# A minibinder on the sheet of a flavin reductase

The starting design was a 78-residue minibinder with four strands and a helix. It lay against a largely hydrophobic patch of strands on its target, a flavin reductase family protein from Chloroflexota.

Target: MKQGGAMSQVDGQSFKNILACWTAGITVVSVASRGDWQAITVNSFASVSMQPPFIVLNIANRLDIAAYIRREKHFAISILSDQQLELGKRFAGYYDHLRENRFEGLDCETSALGDPIIDESMAWLSCELQQRIDVGENSMILGKVVEGGWTDDKLPLLYHNRQWGVFQSQEDK

Starting binder: SEIIHSDDYLAALLIPLKDENGNPAYVLLMAVNLGEGEFVYLRINFPYKPTEEEVQEALDELKAAGEEAIEEARKARS

Folding the sequences together gives this model.
């Protein structure tokens, strides 16, 4: 697709092109179950409400993590910094040699609910599963935040127009 | 929260919450499956618990808007 344009009607491809202009942060959703850890990179994370503190995300049903979340009814979310591009790619499935253990060589803290949290992330959330609903081959997952943390000294890993990126503030210009 | 609708393309939840003043409120949260792992969230806020008819009308309006966009896309020319 070359440059953007105006159109009198919205078609499916034009709608996808419009949405690709929206920038998202990158998260890793993770869960521990029966001595095993699963995680997946997600850019569909959004807040829903402050009271209760709800968030929403979508996960493909074919992934083991979807079954783990359904079974354990809790999960963690790590919001990645711009120093964590390789981890974002790792949990998005870019590295076949790590398919059997995507946590190889990683240090993780664990939440009070027992889920792995990616060290050095900008922020993290621990959630209880509030609701799960099928949308085709995916699950829409509503989580209630019960624990979390953040730091001020990191910048986010971004996803824009199907590309990985970094944030640069314009406050100094 | 209450499951209102679920099919291959659309899921809708009615979620009780509190507004900025601490008063009871609801959000009708919808996820529209655009395919290839892409989703769009739509929300409608209610300052009270909507009736089943109000929820269904909101769903119908969103579905009609989506169907109109898809239909016009089929007519689009490059």
């Amino acid at each position: 697709m070359k440059q953007g344009g105006a159109m009198s009607q919205v078609d499916g491809q034009s709608f996808k092109n419009i949405l690709a202009c929206w920038t998202a942060g990158i998260t890793v959703v993770s869960v521990a179950s029966r001595g095993d850890w699963q995680a997946i990179t997600v850019n569909s994370f959004a807040s829903v409400s402050m009271q209760p503190p709800f968030i929403v995300l979508n996960i493909a049903n074919r992934l083991d993590i979807a079954a783990y979340i359904r079974r354990e009814k809790h999960f963690a979310i790590s919001i990645l910094s711009d120093q964590q591009l390789e981890l974002g790619k790792r949990f998005a499935g870019y590295y076949d040699h790590l398919r059997e253990n995507r946590f190889e060589g990683l240090d993780c803290e664990t939440s009070a609910l027992g889920d792995p949290i990616i060290d050095e992330s900008m922020a993290w959330l621990s959630c209880e599963l509030q609701q799960r609903i099928d949308v085709g081959e995916n699950s829409m997952i509503l989580g209630k935040v019960v624990e979390g943390g953040w730091t001020d000294d990191k910048l986010p890993l971004l996803y824009h127009n199907r590309q990985w990126g970094v944030f640069q503030s314009q406050e100094d210009k | 929260s209450e499951i209102i609708h679920s099919d291959d393309y659309l899921a809708a939840l009615l979620i009780p919450l509190k507004d900025e003043n601490g008063n009871p409120a609801y959000v009708l949260l919808m996820a529209v499956n655009l395919g290839e792992g892409e989703f769009v969230y739509l929300r409608i806020n209610f300052p009270y618990k909507p009736t089943e008819e109000e929820v269904q009308e909101a769903l119908d309006e969103l579905k009609a808007a989506g169907e109109e966009a898809i239909e016009e896309a089929r007519k689009a020319r490059s």

Every structure and effect described here was computed, and none was measured. Each variant was built on the working design, the best so far, and compared with it.

## The first two strands and their surroundings

The first variant combined I3F and L13F. Both original residues packed against the target's Q131 and I133, and L13 also reached L142. By the model, this variant was less likely to bind. It had no reliable pose, perhaps because two rings crowded one patch.

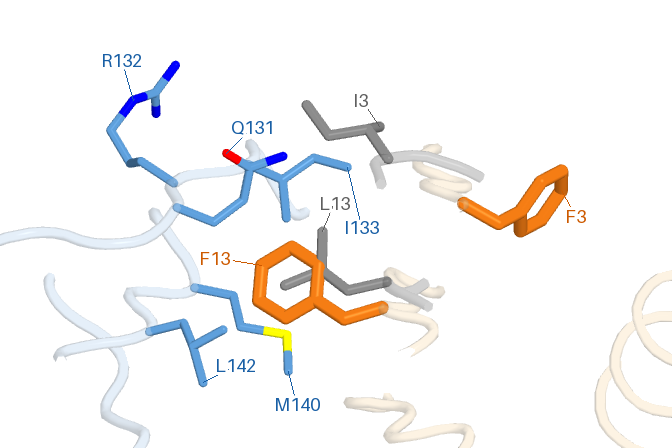
I3F and L13F near the target's Q131, I133 and L142, with old side chains gray, new ones orange and target residues blue. Dashes in these pictures mark polar contacts in a single prediction; the text goes by what most predictions agree on, which may be fewer bonds.

K18E reversed the charge of a residue that touched the target's Q51 and shared a backbone hydrogen bond with it. The predicted chance of binding hardly moved. Glutamate kept both contacts, suggesting that the backbone mattered more than the charge.

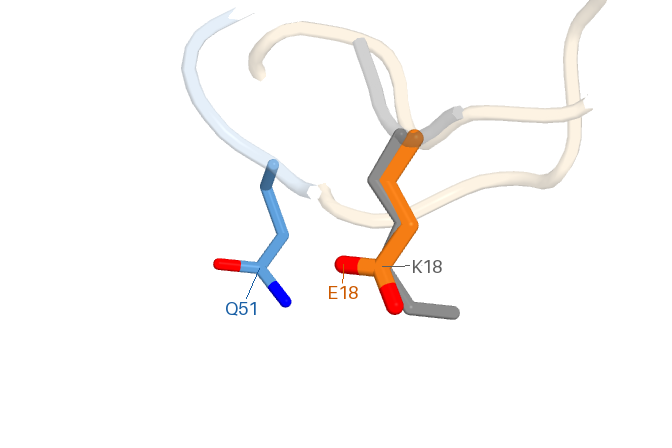
K18E beside the target's Q51.

A12K, K18P and A73I came together. Besides the Q51 partner, they replaced alanines that grazed the target's I133 and G12, respectively. The model judged binding far less likely and could not place the binder. Proline lacks an amide hydrogen and may have disrupted the strand, though any of the three could have been responsible.

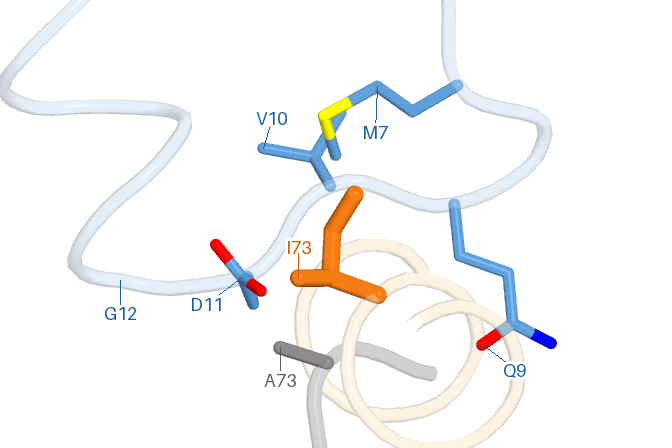
A73I near the target's M7, V10 and G12, with the variant laid onto the earlier design's pose.

Next were D7F, A12E and K75A. D7 made a backbone hydrogen bond with the target's G136, A12 brushed I133, and K75 had no lasting contact. Binding again became far less likely in the model, with no dependable pose. Position 12 may dislike long, charged side chains, but it was never changed alone.

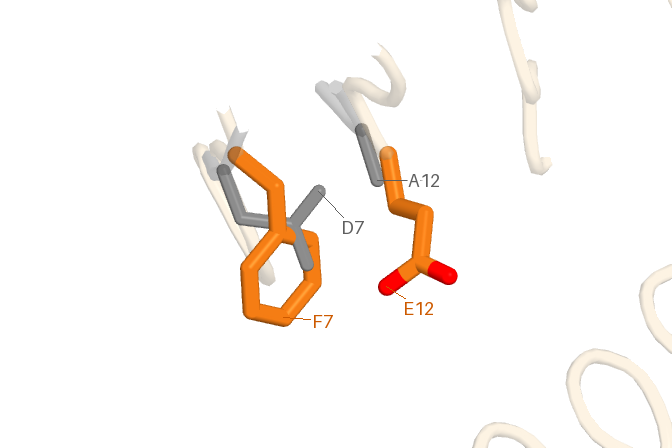
D7F and A12E, with no target residue close enough to draw.

## Around the target's V135

N33Q lengthened a side chain that packed on the target's V135 and hydrogen-bonded to its backbone. The variant was about as likely to bind, by the model. Glutamine bonded to the target's N138 instead, apparently an even trade.

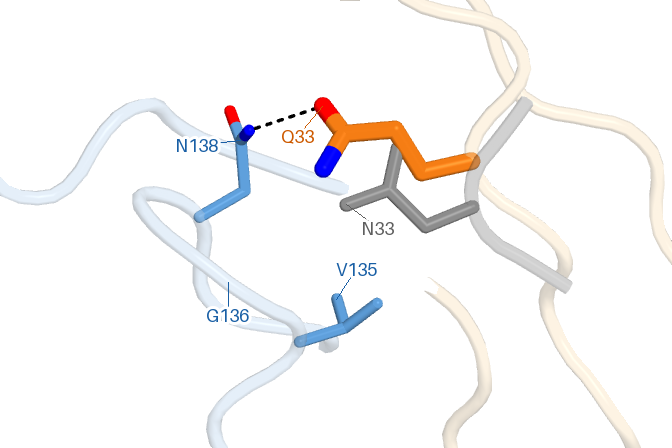
N33Q near the target's V135, G136 and N138.

A11R and E72R replaced an alanine resting on the target's I133 and V135 and a helix glutamate that skimmed V10. Predicted binding was far less likely, and no clear pose emerged. Arginine probably suited the hydrophobic site at 11 poorly, although E72R may have contributed.

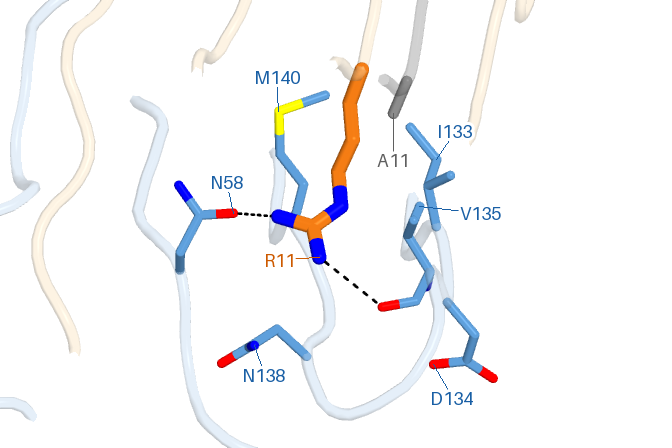
A11R among the target's I133, V135 and M140.

D7L and L34I altered the backbone partner of the target's G136 and a leucine lying on its F15. The modelled likelihood of binding held steady. L7 kept the backbone bond, which needs no particular side chain. I34 touched the target's L19 instead, and the binder's N33 lost its bond to V135.

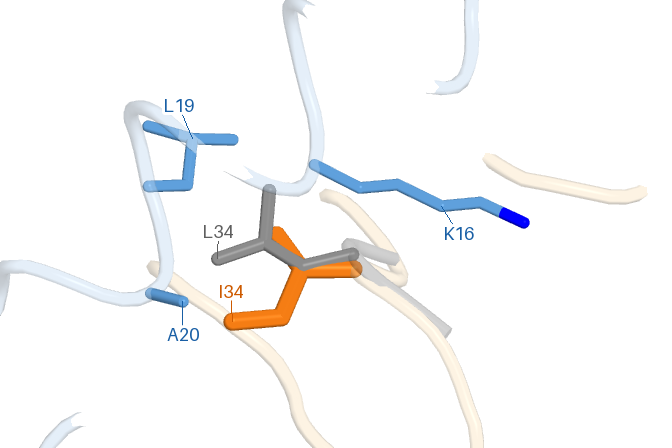
L34I near the target's K16, L19 and A20, with the old binder laid onto the new pose.

## Across the sheet

I15N replaced an isoleucine packed against the target's F54 and L142. This one substitution made binding far less likely, by the model, and left the pose uncertain. An amide between those hydrophobic residues would probably shed water without finding hydrogen-bond partners.

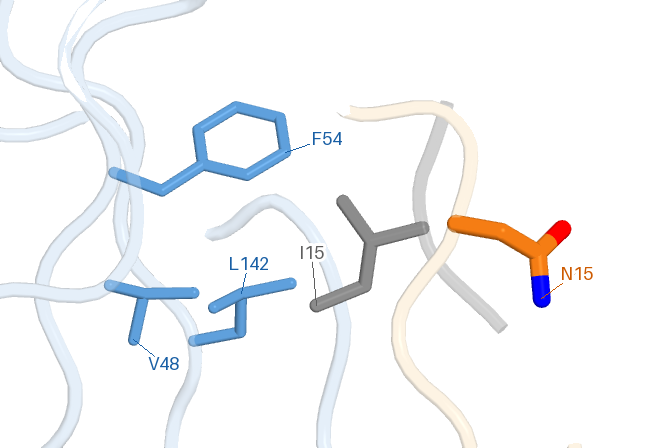
I15N facing the target's V48, F54 and L142.

I3Q and F39H changed residues that touched the target's Q131 and I133, and its N58, V135 and N138, respectively. The model found binding about equally likely. Q3 held only I133, while H39 gave up V135 but hydrogen-bonded to N138. The binder's Y41 gained contacts with N58, and its A69 with F15, so gains may have offset losses.

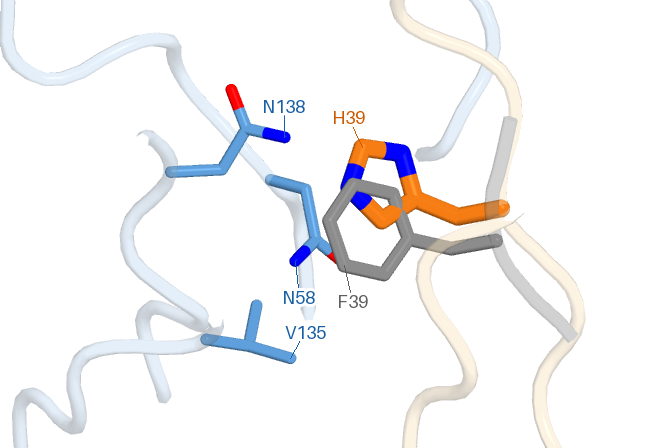
F39H near the target's N58, V135 and N138.

A11Y put a large ring in place of the methyl group against the target's I133 and V135. The variant was far less likely to bind, by the model, and had no trustworthy pose. Together with the arginine variant, this suggested that position 11 had little spare room.

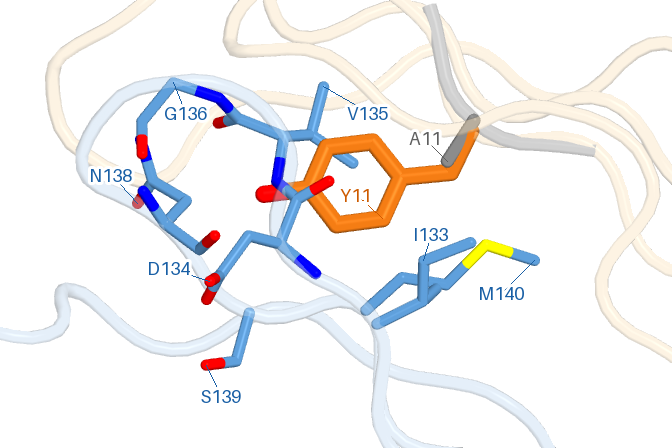
A11Y near the target's I133, V135 and M140, with the variant laid onto the earlier design's pose.

Next door, L10F changed a leucine that only grazed the target's V135. The model rated it far more likely to bind, and it became the working design. F10 still barely reached V135, while the binder's A11 gained the target's M140 and N33 lost its bond to V135. These contacts did not explain so large a gain, though the ring may have steadied the binder's own fold.

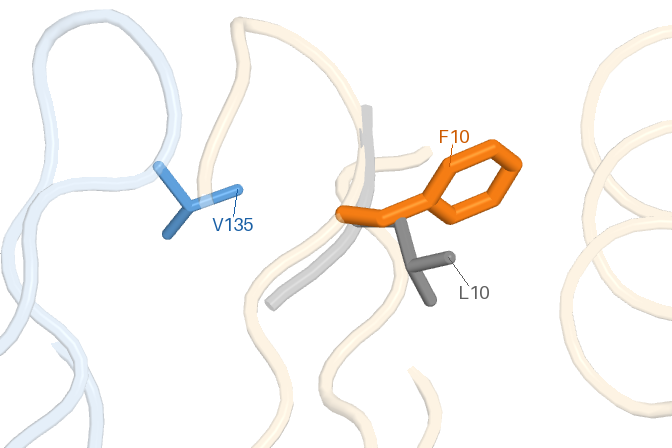
L10F beside the target's V135.

P16S and L17G replaced a proline brushing the target's P52 and F54 and a leucine packed on S49. Binding was predicted to be less likely. S16 only skimmed P52, and G17 only Q51 and P52. Elsewhere, the binder's D8 regained a backbone bond to G136, but S6 lost I133 and L13 lost M140. Lost packing and a more flexible strand were plausible causes.

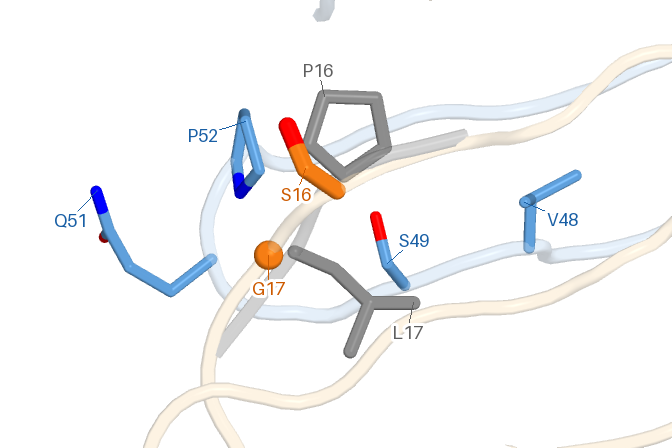
P16S and L17G near the target's S49, Q51 and P52.

## The helix and the amino terminus

A69L enlarged a helix residue that now rested on the target's F15. By the model, binding was neither more nor less likely. Leucine touched the same ring, apparently adding little. The binder's D8 and N33 recovered their bonds to G136 and V135, while L13 lost M140.

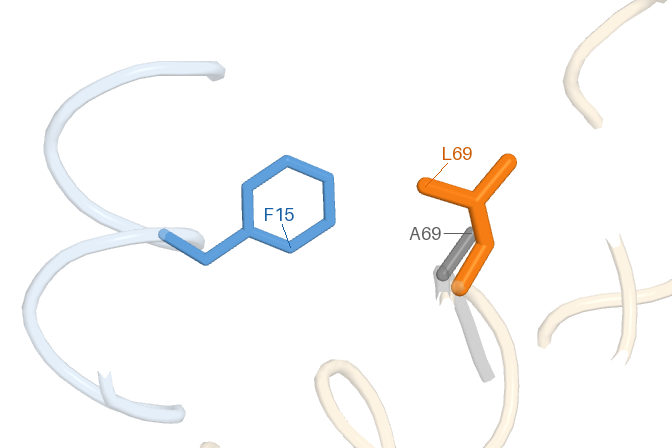
A69L against the target's F15.

S1M and A65E changed a serine hydrogen-bonded to the target's Q131 and an alanine with no steady contact. The pair was more likely to bind, by the model, and was carried forward. M1 packed on the target's F54, Q131 and L142, while E65 made no lasting contact. The D8 and N33 bonds returned and the binder's E72 met G12, though S6 lost I133 and L13 lost M140. Methionine's hydrophobic cover was the likelier cause, but it was not tested alone.

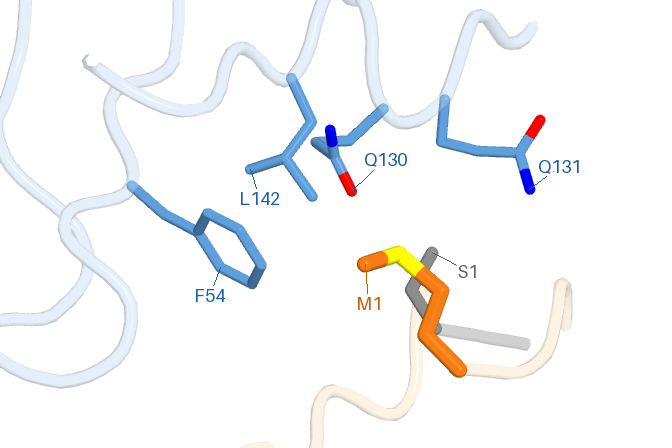
S1M near the target's F54, Q131 and L142.

## The second and third strands

L17V, K18E and A31S altered residues touching the target's S49, Q51 and M140, respectively. The model found this variant more likely to bind, making it the working design. V17 packed on both S49 and P52, E18 kept the Q51 contacts, and S31 added a hydrogen bond to N58 while retaining M140. Since K18E alone had been neutral, the strand-favoring valine or the new hydroxyl probably helped.

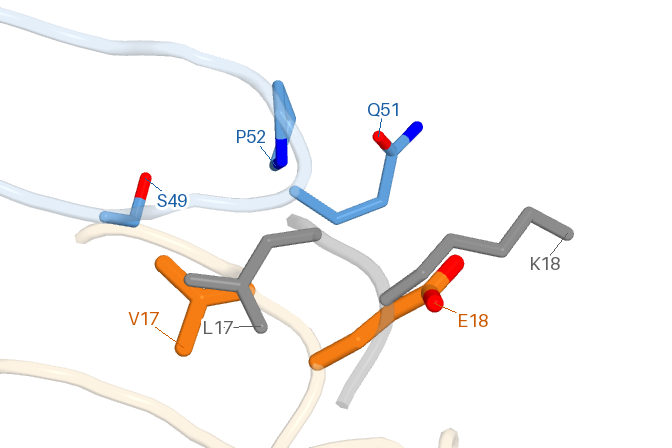
L17V and K18E near the target's S49, Q51 and P52.

S31T and R77Q replaced that serine and an arginine close to the target's like-charged R162. The predicted likelihood of binding was essentially unchanged. T31 kept M140 but lost the N58 bond, Q77 grazed the target's K16, and the binder's F39 lost V135. Either the bond mattered little or relief from repulsion offset its loss.

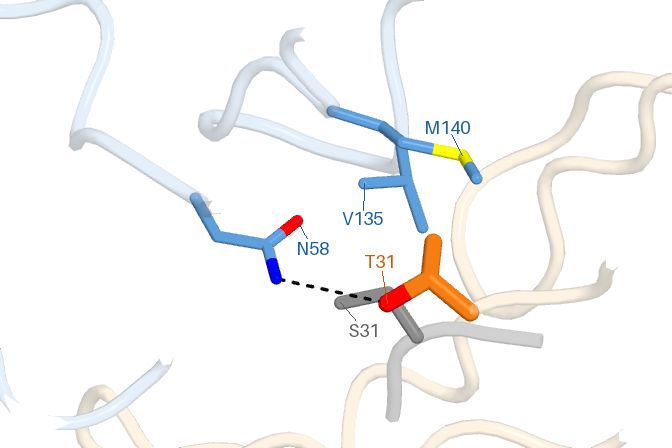
S31T near the target's N58, V135 and M140.

L29A shortened a leucine packed on the target's V48, V56 and M140. It was less likely to bind, by the model. Alanine barely reached M140, probably leaving a hollow that new contacts between the binder's Y41 and the target's N58 could not make up for.

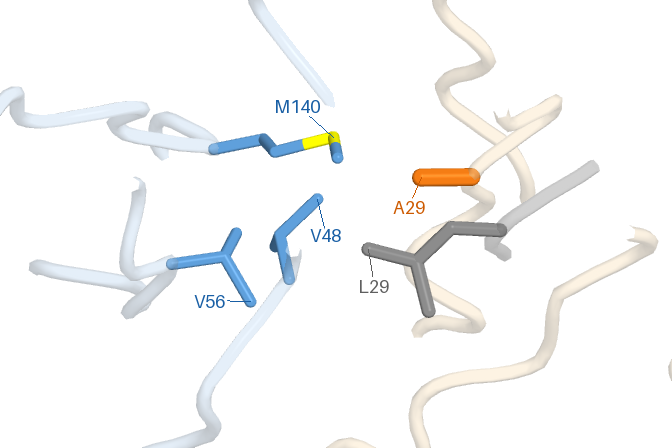
L29A facing the target's V48, V56 and M140.

## The whole interface

The best design carried S1M, L10F, L17V, K18E, A31S and A65E. By the model, it was far more likely to bind than the start, and its interface was confidently predicted.

Final binder: MEIIHSDDYFAALLIPVEDENGNPAYVLLMSVNLGEGEFVYLRINFPYKPTEEEVQEALDELKAEGEEAIEEARKARS

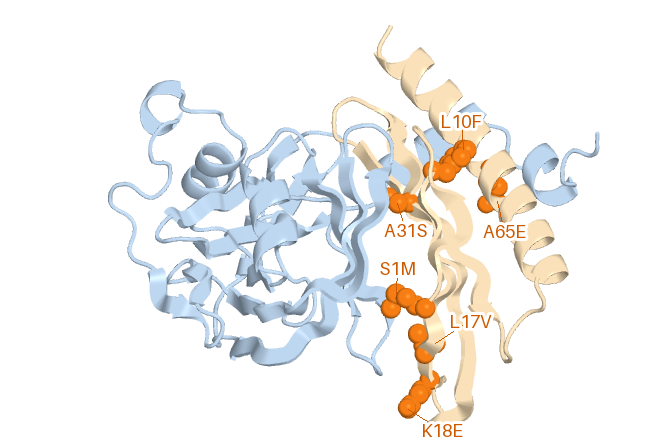
The final complex, with the target pale blue, the binder pale orange and side chains that differ from the start as orange spheres.

The predictions favored hydrophobic side chains sized to the target's sheet: binder I15 on F54 and L142, L29 on V48, V56 and M140, and a small A11 against I133 and V135. L13 stayed on I133 and L142, and phenylalanine at 10 was strongly favored despite its slight contact. M1, V17 and S31 were favored too, though only within combinations.

Around this core, backbone bonds to the target's G136 and Q51 tolerated new side chains at binder positions 7 and 18, while Y41 bonded to S44 and N58, and E38 paired with R162. The predictions argued against bulk at 11, polarity at 15 and shrinking 29. Less certainly, they disfavored paired rings at 3 and 13, charge at 12, glycine at 17 and proline at 18.